# Reshaping an antibody against a thioredoxin-like domain

A surface that mixes exposed hydrophobic side chains with charged and polar groups poses a chemical problem: a binder must cover the oily parts without burying polar atoms that have no partner. The site studied here, formed by helical and loop residues of a thioredoxin-like fold domain-containing protein from Candidatus Giovannonibacteria, was such a surface. All structures and binding changes below came from a computer model, and none was measured.

Target sequence: MASLQSLSVPGCVECKKFDDWWSKNSPLFPGVKYEKIVMGEDPRWQELVLKYQIMSSPGILVDGELFSSGGVNTAKLTEKLSAIGGSALGGKELGG

Starting antibody Fv: VH: EVQLVESGGGLVKPGGSLKLSCAASGFTFSDYIMSWVRQSPEKRLEWVATITKDGSSTYYPDSVKGRFTISRDNAKNTLYLQMSSLRSDDTAIYYCTREDKYDSALAYWGQGTILTVSS VL: DIVVTQSPKFMSTSAGDRVSITCKARQDVYDFLNWYQQKPGQSPKLLIYRASNRHTGVPDRFTGSGSGTDFTLTISSVQSEDVADYFCQQGLKAKTTFGAGTKLELK

Modelled complex:
Amino acid sequence: MASLQSLSVPGCVECKKFDDWWSKNSPLFPGVKYEKIVMGEDPRWQELVLKYQIMSSPGILVDGELFSSGGVNTAKLTEKLSAIGGSALGGKELGG
Amino acid sequence: EVQLVESGGGLVKPGGSLKLSCAASGFTFSDYIMSWVRQSPEKRLEWVATITKDGSSTYYPDSVKGRFTISRDNAKNTLYLQMSSLRSDDTAIYYCTREDKYDSALAYWGQGTILTVSS
Amino acid sequence: DIVVTQSPKFMSTSAGDRVSITCKARQDVYDFLNWYQQKPGQSPKLLIYRASNRHTGVPDRFTGSGSGTDFTLTISSVQSEDVADYFCQQGLKAKTTFGAGTKLELK
Repeated sequence: MASLQSLSVPGCVECKKFDDWWSKNSPLFPGVKYEKIVMGEDPRWQELVLKYQIMSSPGILVDGELFSSGGVNTAKLTEKLSAIGGSALGGKELGG
Repeated sequence: EVQLVESGGGLVKPGGSLKLSCAASGFTFSDYIMSWVRQSPEKRLEWVATITKDGSSTYYPDSVKGRFTISRDNAKNTLYLQMSSLRSDDTAIYYCTREDKYDSALAYWGQGTILTVSS
Repeated sequence: DIVVTQSPKFMSTSAGDRVSITCKARQDVYDFLNWYQQKPGQSPKLLIYRASNRHTGVPDRFTGSGSGTDFTLTISSVQSEDVADYFCQQGLKAKTTFGAGTKLELK
């Protein structure tokens, strides 16, 4: 089970874009556990911002490591998630 | 009631060393990120160090990196700042601060301890 | 580092006047912008957190507004006890930064 976390700020445009994308595409990644960490509300947010020097929202963590901050390259994220527990874009299942 | 009490300030010559302490009470110390903030004679506020809740990671601005070390003893509810290679522009009031759990606001400040670096 | 620029540096006003202090961040800090009051001989005190939320015990005449890069502290009717230095602080980045301060005096 792979983990996907986002560090998000309420009202952030890029955060909403990511939320919308994940809502539509999460069924393609059944092996991925998703968690949204709201900055300013979740007590874990401050030490995560410190650890990864996050300056823009959303901060995207895959298996506890920083993938990106700010705008999200969903094509590259799809590749990352498919390699560890999901399927490729288009609903086609990869062996594995 | 939350209390933060700094101590250990004094007069030091350039190149000298000094260790500051901050005694914390009225809250669960190990639940909070702690910081030091200094205020120059010109009233400028500058962050100088932050330490994680368990003390495992520390962070500094370039102005003090390599010269200052923040540490904590969660069993004694005490925050420390070890300062070395002191310069005249380190002269300031040094405040111990507690970051809020959720919003990083500095709602609690000690009364400060004065460091003067002068020949 | 996220530079925050505060203006004006100095303000002289009359009791009962409405005054505003601005803070501009060079990068988007969302709503992670805090305001502090410091009276002579005292430590800074938190006034406003997360751009617009009054800290406990702060009078209603203090209002914070703005988001992103442009923020304002407004005192709707200045009182004699409001004579102080005021500072903004961005709390988003681990390397937090403060504005240079605004000294408020009464005529």

Residues are numbered sequentially along each chain. Each step mutated the baseline, meaning the best design up to that point.

## Step 1: Heavy-chain Ile33Asp and Lys101Arg

Heavy-chain Ile33, in CDR-H1, rested against target Gln46 and Glu47, while Lys101, in CDR-H3, only grazed target Pro43, Trp45 and Gln46. With Ile33Asp and Lys101Arg together, the antibody was predicted to bind far more loosely, and both were discarded. No reliable bound structure emerged. An aspartate beside target Glu47 may have caused charge repulsion, but the two mutations were not separated.

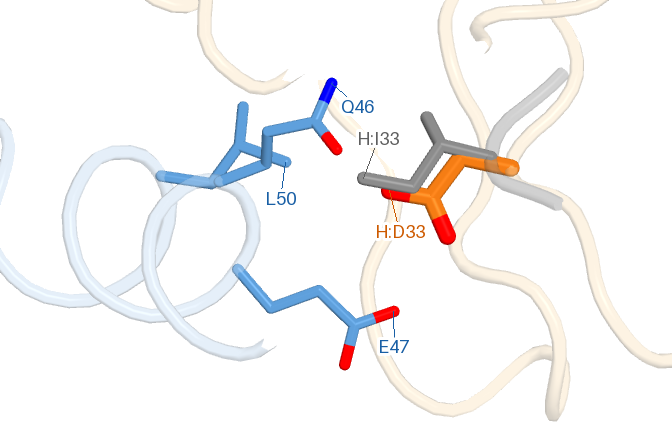
Heavy-chain Ile33Asp, overlaid on the earlier design's pose near target Gln46, Glu47 and Leu50, with the old side chain gray, the new one orange and target residues blue. The close-ups each come from a single predicted structure, whose polar contacts are dashed; a bond that most other predictions lack is treated as absent in the text.

## Step 2: Heavy-chain Asp103Leu

Heavy-chain Asp103, in CDR-H3, made only glancing contact with target Trp45. The predicted effect of Asp103Leu on affinity was severely detrimental, so the aspartate stayed. The model could not place the mutant with confidence. So faint a contact does not explain the loss; the aspartate may have supported the loop's shape.

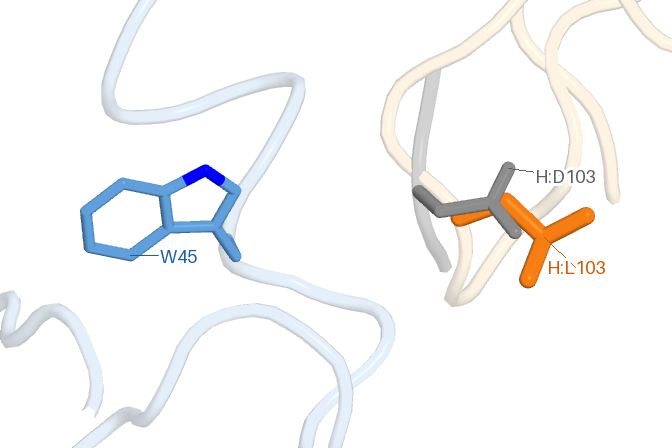
Heavy-chain Asp103Leu beside target Trp45.

## Step 3: Heavy-chain Ser104Gly

Heavy-chain Ser104, also in CDR-H3, lay against target Trp45 and hydrogen-bonded to target Gln46. When Ser104Gly was tried, modelled binding dropped sharply, and serine was kept. The complex had no dependable geometry. Glycine lacks a side chain for either contact and may also have made the loop too flexible.

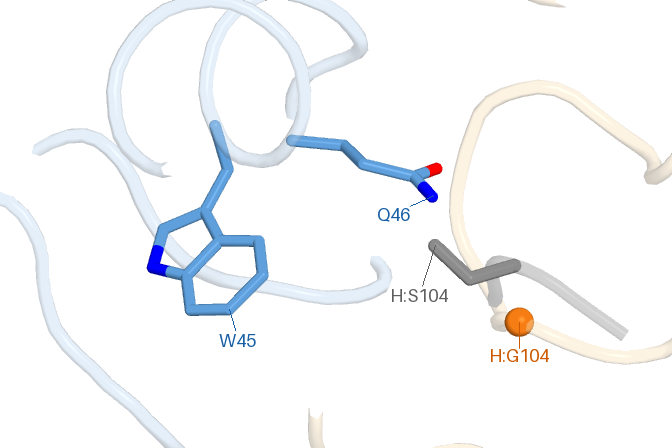
Heavy-chain Ser104Gly beside target Trp45 and Gln46.

## Step 4: Light-chain Leu92Val

Light-chain Leu92, in CDR-L3, brushed target Met39, Val49 and Met55. The likely effect of Leu92Val was that binding became neither stronger nor weaker, and the baseline stood. Valine skimmed target Met39, Trp45 and Val49, while light-chain Phe32 lost contact with target Val9. One loosely fitting hydrophobic residue had apparently replaced another.

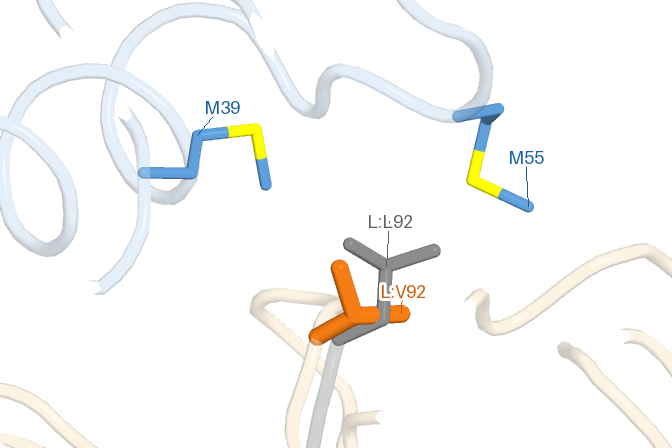
Light-chain Leu92Val beside target Met39 and Met55.

## Step 5: Light-chain Lys93Gly

Light-chain Lys93, in CDR-L3, leaned on target Met55. Swapping in glycine gave a stronger predicted binder, which became the baseline.

Glycine itself hardly reached target Val49 and Ile54, but light-chain Ile2, in the framework, now met target Met55, and light-chain Gln27 hydrogen-bonded to that methionine's backbone. Removing the long, charged lysine probably let these neighbors approach. In the heavy chain, Asp103 gained a backbone hydrogen bond to target Gln46, while Ser104 lost its contacts with target Trp45 and Gln46.

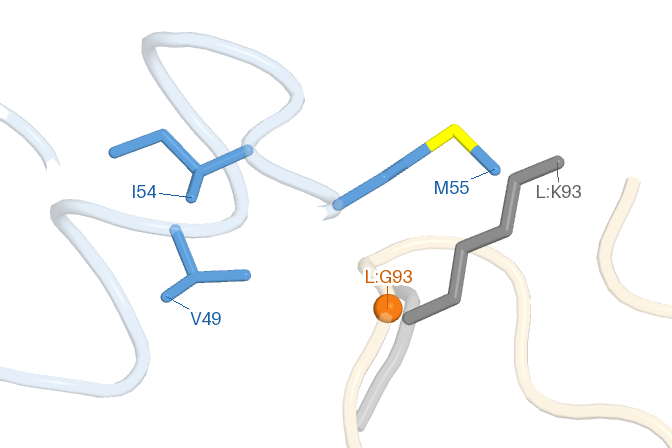
Light-chain Lys93Gly beside target Val49, Ile54 and Met55.

## Step 6: Heavy-chain Ile33Leu and Glu99Ile

Heavy-chain Ile33 sat against target Gln46 and Glu47, and Glu99, in CDR-H3, hydrogen-bonded to that Gln46. The model classed the pair Ile33Leu and Glu99Ile as affinity-enhancing, and both were carried forward.

Leu33 kept both contacts, whereas Ile99 scarcely touched target Gln46. Heavy-chain Ser104 regained its hydrogen bond to that glutamine. The backbone bond to target Trp45 passed from heavy-chain Tyr102 to Lys101, Tyr102 traded target Pro43 for Gly40, and heavy-chain Thr50 left target Leu50. Removing a negative charge near an acidic target helix may have helped, though neither mutation could be credited alone.

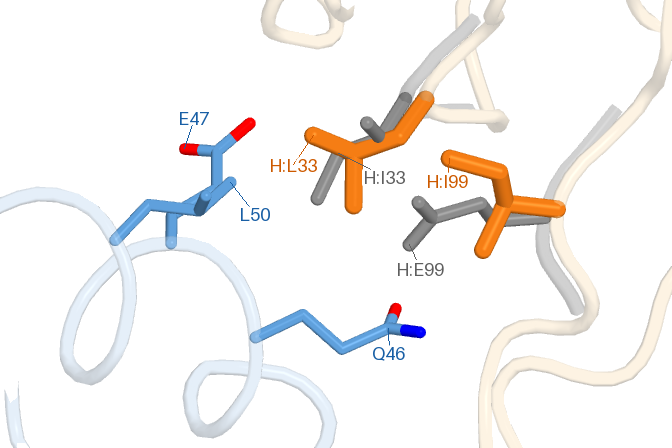
Heavy-chain Ile33Leu and Glu99Ile beside target Gln46, Glu47 and Leu50.

## Step 7: Heavy-chain Tyr102Pro

Heavy-chain Tyr102, in CDR-H3, covered target Gly40 and Glu41. Tyr102Pro made the antibody a looser predicted binder than the baseline and was dropped.

Proline kept both contacts and took over the backbone bond to target Trp45 from heavy-chain Lys101. Heavy-chain Leu33 and Thr50 reached target Leu50, and light-chain Arg50 hydrogen-bonded to the backbone of target Gly40. These gains leave the decline unexplained, although a broad aromatic ring may cover this loop better.

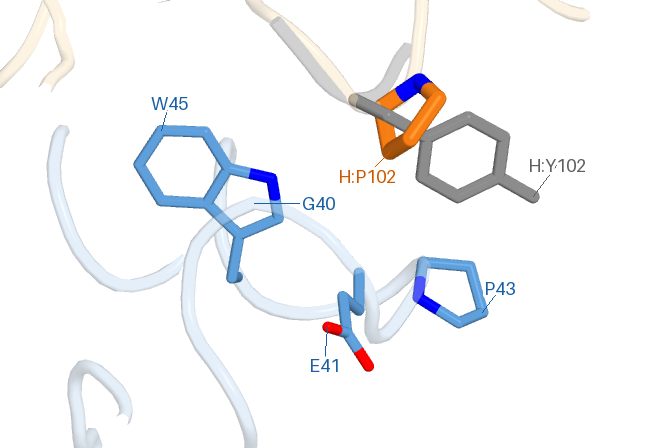
Heavy-chain Tyr102Pro beside target Gly40, Glu41, Pro43 and Trp45.

## Step 8: Light-chain Tyr30Ser

Light-chain Tyr30, in CDR-L1, spanned target Val9, Cys12 and Ser57 and hydrogen-bonded to the Ser57 backbone. Tyr30Ser was computed to be highly detrimental to affinity, so tyrosine remained. Only the contact with target Val9 survived. Serine also carries a hydroxyl, but was presumably too short to deliver it or to cover the patch.

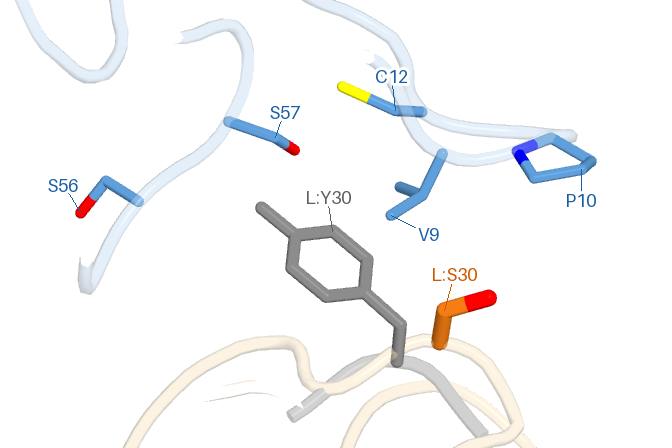
Light-chain Tyr30Ser beside target Val9, Pro10, Cys12, Ser56 and Ser57.

## Step 9: Heavy-chain Tyr59Val

Heavy-chain Tyr59, in CDR-H2, lay over target Leu50. With Tyr59Val, binding fell in the model, and the mutation was set aside. Valine still touched that leucine, now joined by heavy-chain Thr50 and Thr52, and heavy-chain Lys53 settled against target Glu47. The contacts alone do not account for the result, but valine may have buried less of the leucine than the ring had.

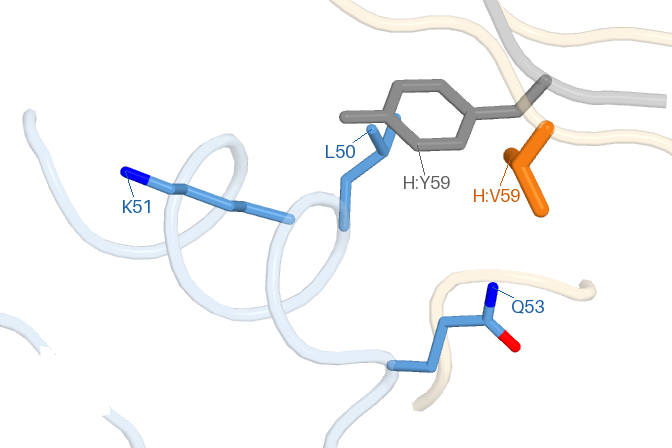
Heavy-chain Tyr59Val beside target Leu50, Lys51 and Gln53.

## Step 10: Heavy-chain Ser104Asn

In this baseline, heavy-chain Ser104 hydrogen-bonded to target Gln46. Ser104Asn was expected to strengthen binding and was adopted. Asparagine kept a hydrogen bond to Gln46 and also rested on target Trp45. Light-chain Phe32 gained target Val9, while heavy-chain Tyr102 lost target Glu41. The slightly longer amide seemed able to serve both a polar and an aromatic neighbor.

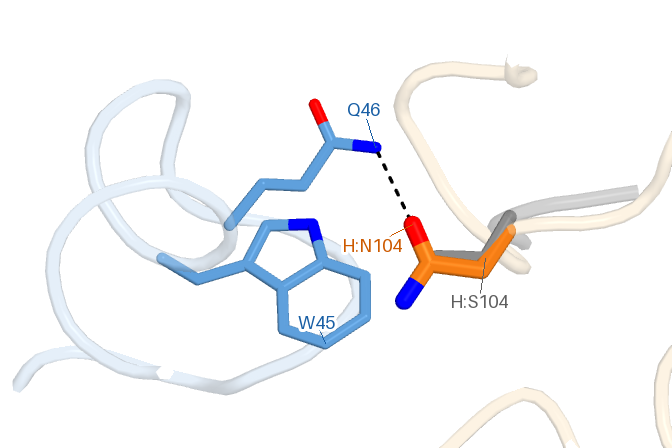
Heavy-chain Ser104Asn beside target Trp45 and Gln46.

## Step 11: Heavy-chain Lys53Tyr

Heavy-chain Lys53, in CDR-H2, made a backbone hydrogen bond to target Glu47. With tyrosine swapped in, the antibody ended up a much weaker predicted binder, and lysine was retained.

Tyrosine hydrogen-bonded to target Gln46 and lay against Glu47, but the backbone bond disappeared, and heavy-chain Leu33 and Thr52 both lost that glutamate. The ring may have displaced its neighbors, and it removed a positive charge from beside an acidic residue.

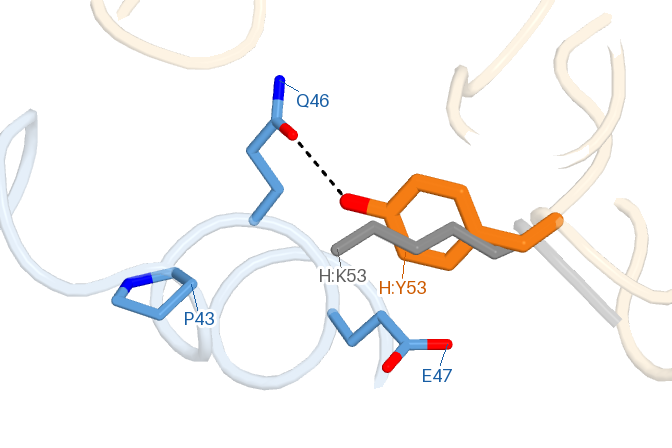
Heavy-chain Lys53Tyr beside target Pro43, Gln46 and Glu47.

## Step 12: Light-chain Gln27Phe and Tyr30Trp

In CDR-L1, light-chain Gln27 hydrogen-bonded to the backbone of target Met55, and Tyr30 to that of target Ser57 while covering target Val9 and Cys12. The model classed Gln27Phe with Tyr30Trp as affinity-reducing, and neither was kept.

Phe27 pressed against target Met55, and Trp30 still covered target Val9, Cys12 and Ser57, but both hydrogen bonds were gone. Aromatic bulk apparently could not replace them, though each mutation's share was unknown.

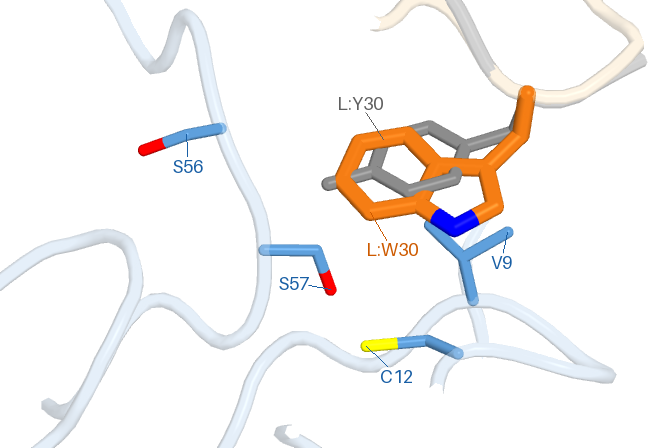
Light-chain Tyr30Trp beside target Val9, Cys12, Ser56 and Ser57.

## Step 13: Heavy-chain Asn104Tyr

Heavy-chain Asn104 touched target Trp45 and hydrogen-bonded to target Gln46. Asn104Tyr produced a far looser predicted binder, so asparagine stayed.

Tyrosine contacted both residues and bonded to the Gln46 backbone. In the heavy chain, Tyr102 left target Gly40 and took the Trp45 backbone bond from Lys101, Asp103 bonded to target Gln46, and Leu33 reached target Leu50. Light-chain Ala94 lost target Gln53. This reshuffling suggested that the ring was too large for a position that, given the earlier variants, suited a compact polar group.

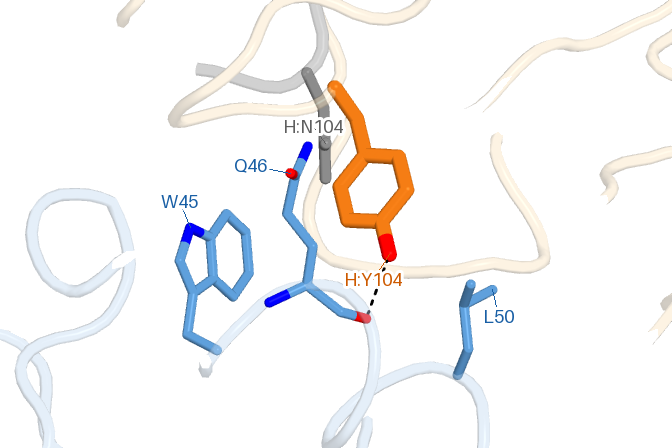
Heavy-chain Asn104Tyr beside target Trp45, Gln46 and Leu50.

## Step 14: Light-chain Ala94Trp

Light-chain Ala94, in CDR-L3, nestled against target Val49, Leu50 and Gln53. The computed effect of Ala94Trp on affinity was beneficial, and it entered the baseline. Tryptophan kept those contacts and added a hydrogen bond between its backbone and that of target Ile54, while heavy-chain Thr50 regained target Leu50. The indole probably covered more of this largely hydrophobic patch than a methyl group could.

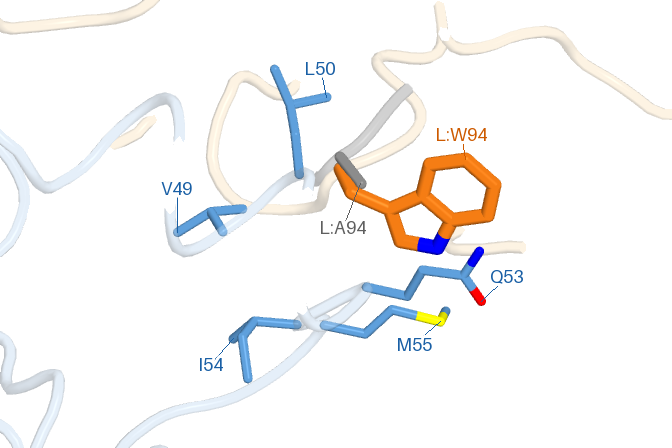
Light-chain Ala94Trp beside target Val49, Leu50, Gln53, Ile54 and Met55.

## Step 15: Heavy-chain Tyr102Ile

Heavy-chain Tyr102 now rested on target Gly40. When Tyr102Ile was tried, modelled binding fell steeply, and the baseline was unchanged. No trustworthy docked arrangement was found, so the cause was uncertain. Like proline, isoleucine lacks the flat ring that may fit against a glycine-containing loop.

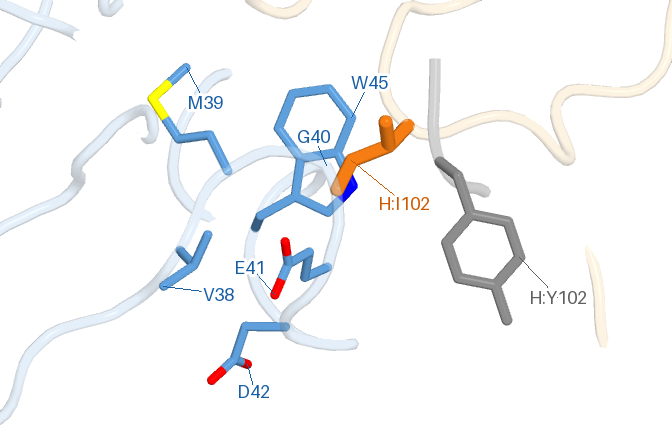
Heavy-chain Tyr102Ile, overlaid on the earlier design's pose near target Met39, Gly40, Glu41 and Trp45.

## The resulting design

The best design was that of step 14, carrying heavy-chain Ile33Leu, Glu99Ile and Ser104Asn with light-chain Lys93Gly and Ala94Trp. It was predicted to bind far better than the starting antibody, with a confidently modelled interface.

Final antibody Fv: VH: EVQLVESGGGLVKPGGSLKLSCAASGFTFSDYLMSWVRQSPEKRLEWVATITKDGSSTYYPDSVKGRFTISRDNAKNTLYLQMSSLRSDDTAIYYCTRIDKYDNALAYWGQGTILTVSS VL: DIVVTQSPKFMSTSAGDRVSITCKARQDVYDFLNWYQQKPGQSPKLLIYRASNRHTGVPDRFTGSGSGTDFTLTISSVQSEDVADYFCQQGLGWKTTFGAGTKLELK

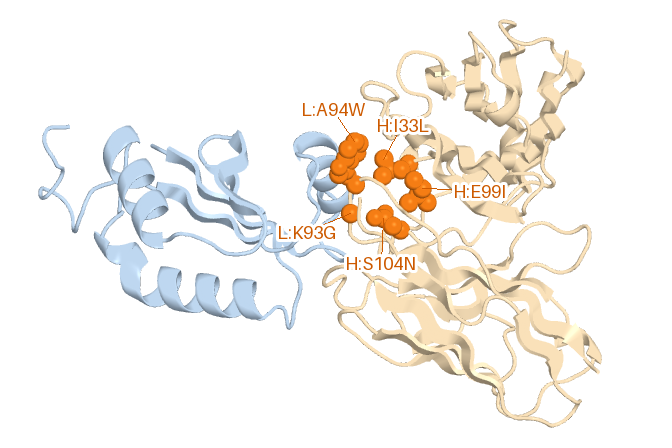
The whole final complex, with the target pale blue, the antibody pale orange and side chains that differ from the start as orange spheres.

## What the predictions favored

Around target Trp45, Gln46 and Glu47, the predictions favored a compact amide at heavy-chain 104, with backbone hydrogen bonds from heavy-chain Lys53, Asp100 and Lys101. They preferred heavy-chain Asp103 to leucine and, as a pair, aliphatic residues at heavy-chain 33 and 99.

Aromatic rings carried much of the remaining interface: heavy-chain Tyr59 and light-chain Trp94 at target Leu50, heavy-chain Tyr102 at target Gly40, and light-chain Tyr30 and the unmutated Phe32 around target Val9. Near target Met55, glycine was favored at light-chain 93, apparently leaving room for light-chain Ile2 and Gln27.

The predictions argued against shrinking those tyrosines, placing glycine or tyrosine at heavy-chain 104, putting tyrosine at heavy-chain 53, or trading the hydrogen bonds to the target's Met55 and Ser57 backbone for bulk. Less certainly, they discouraged adding negative charge beside target Glu47.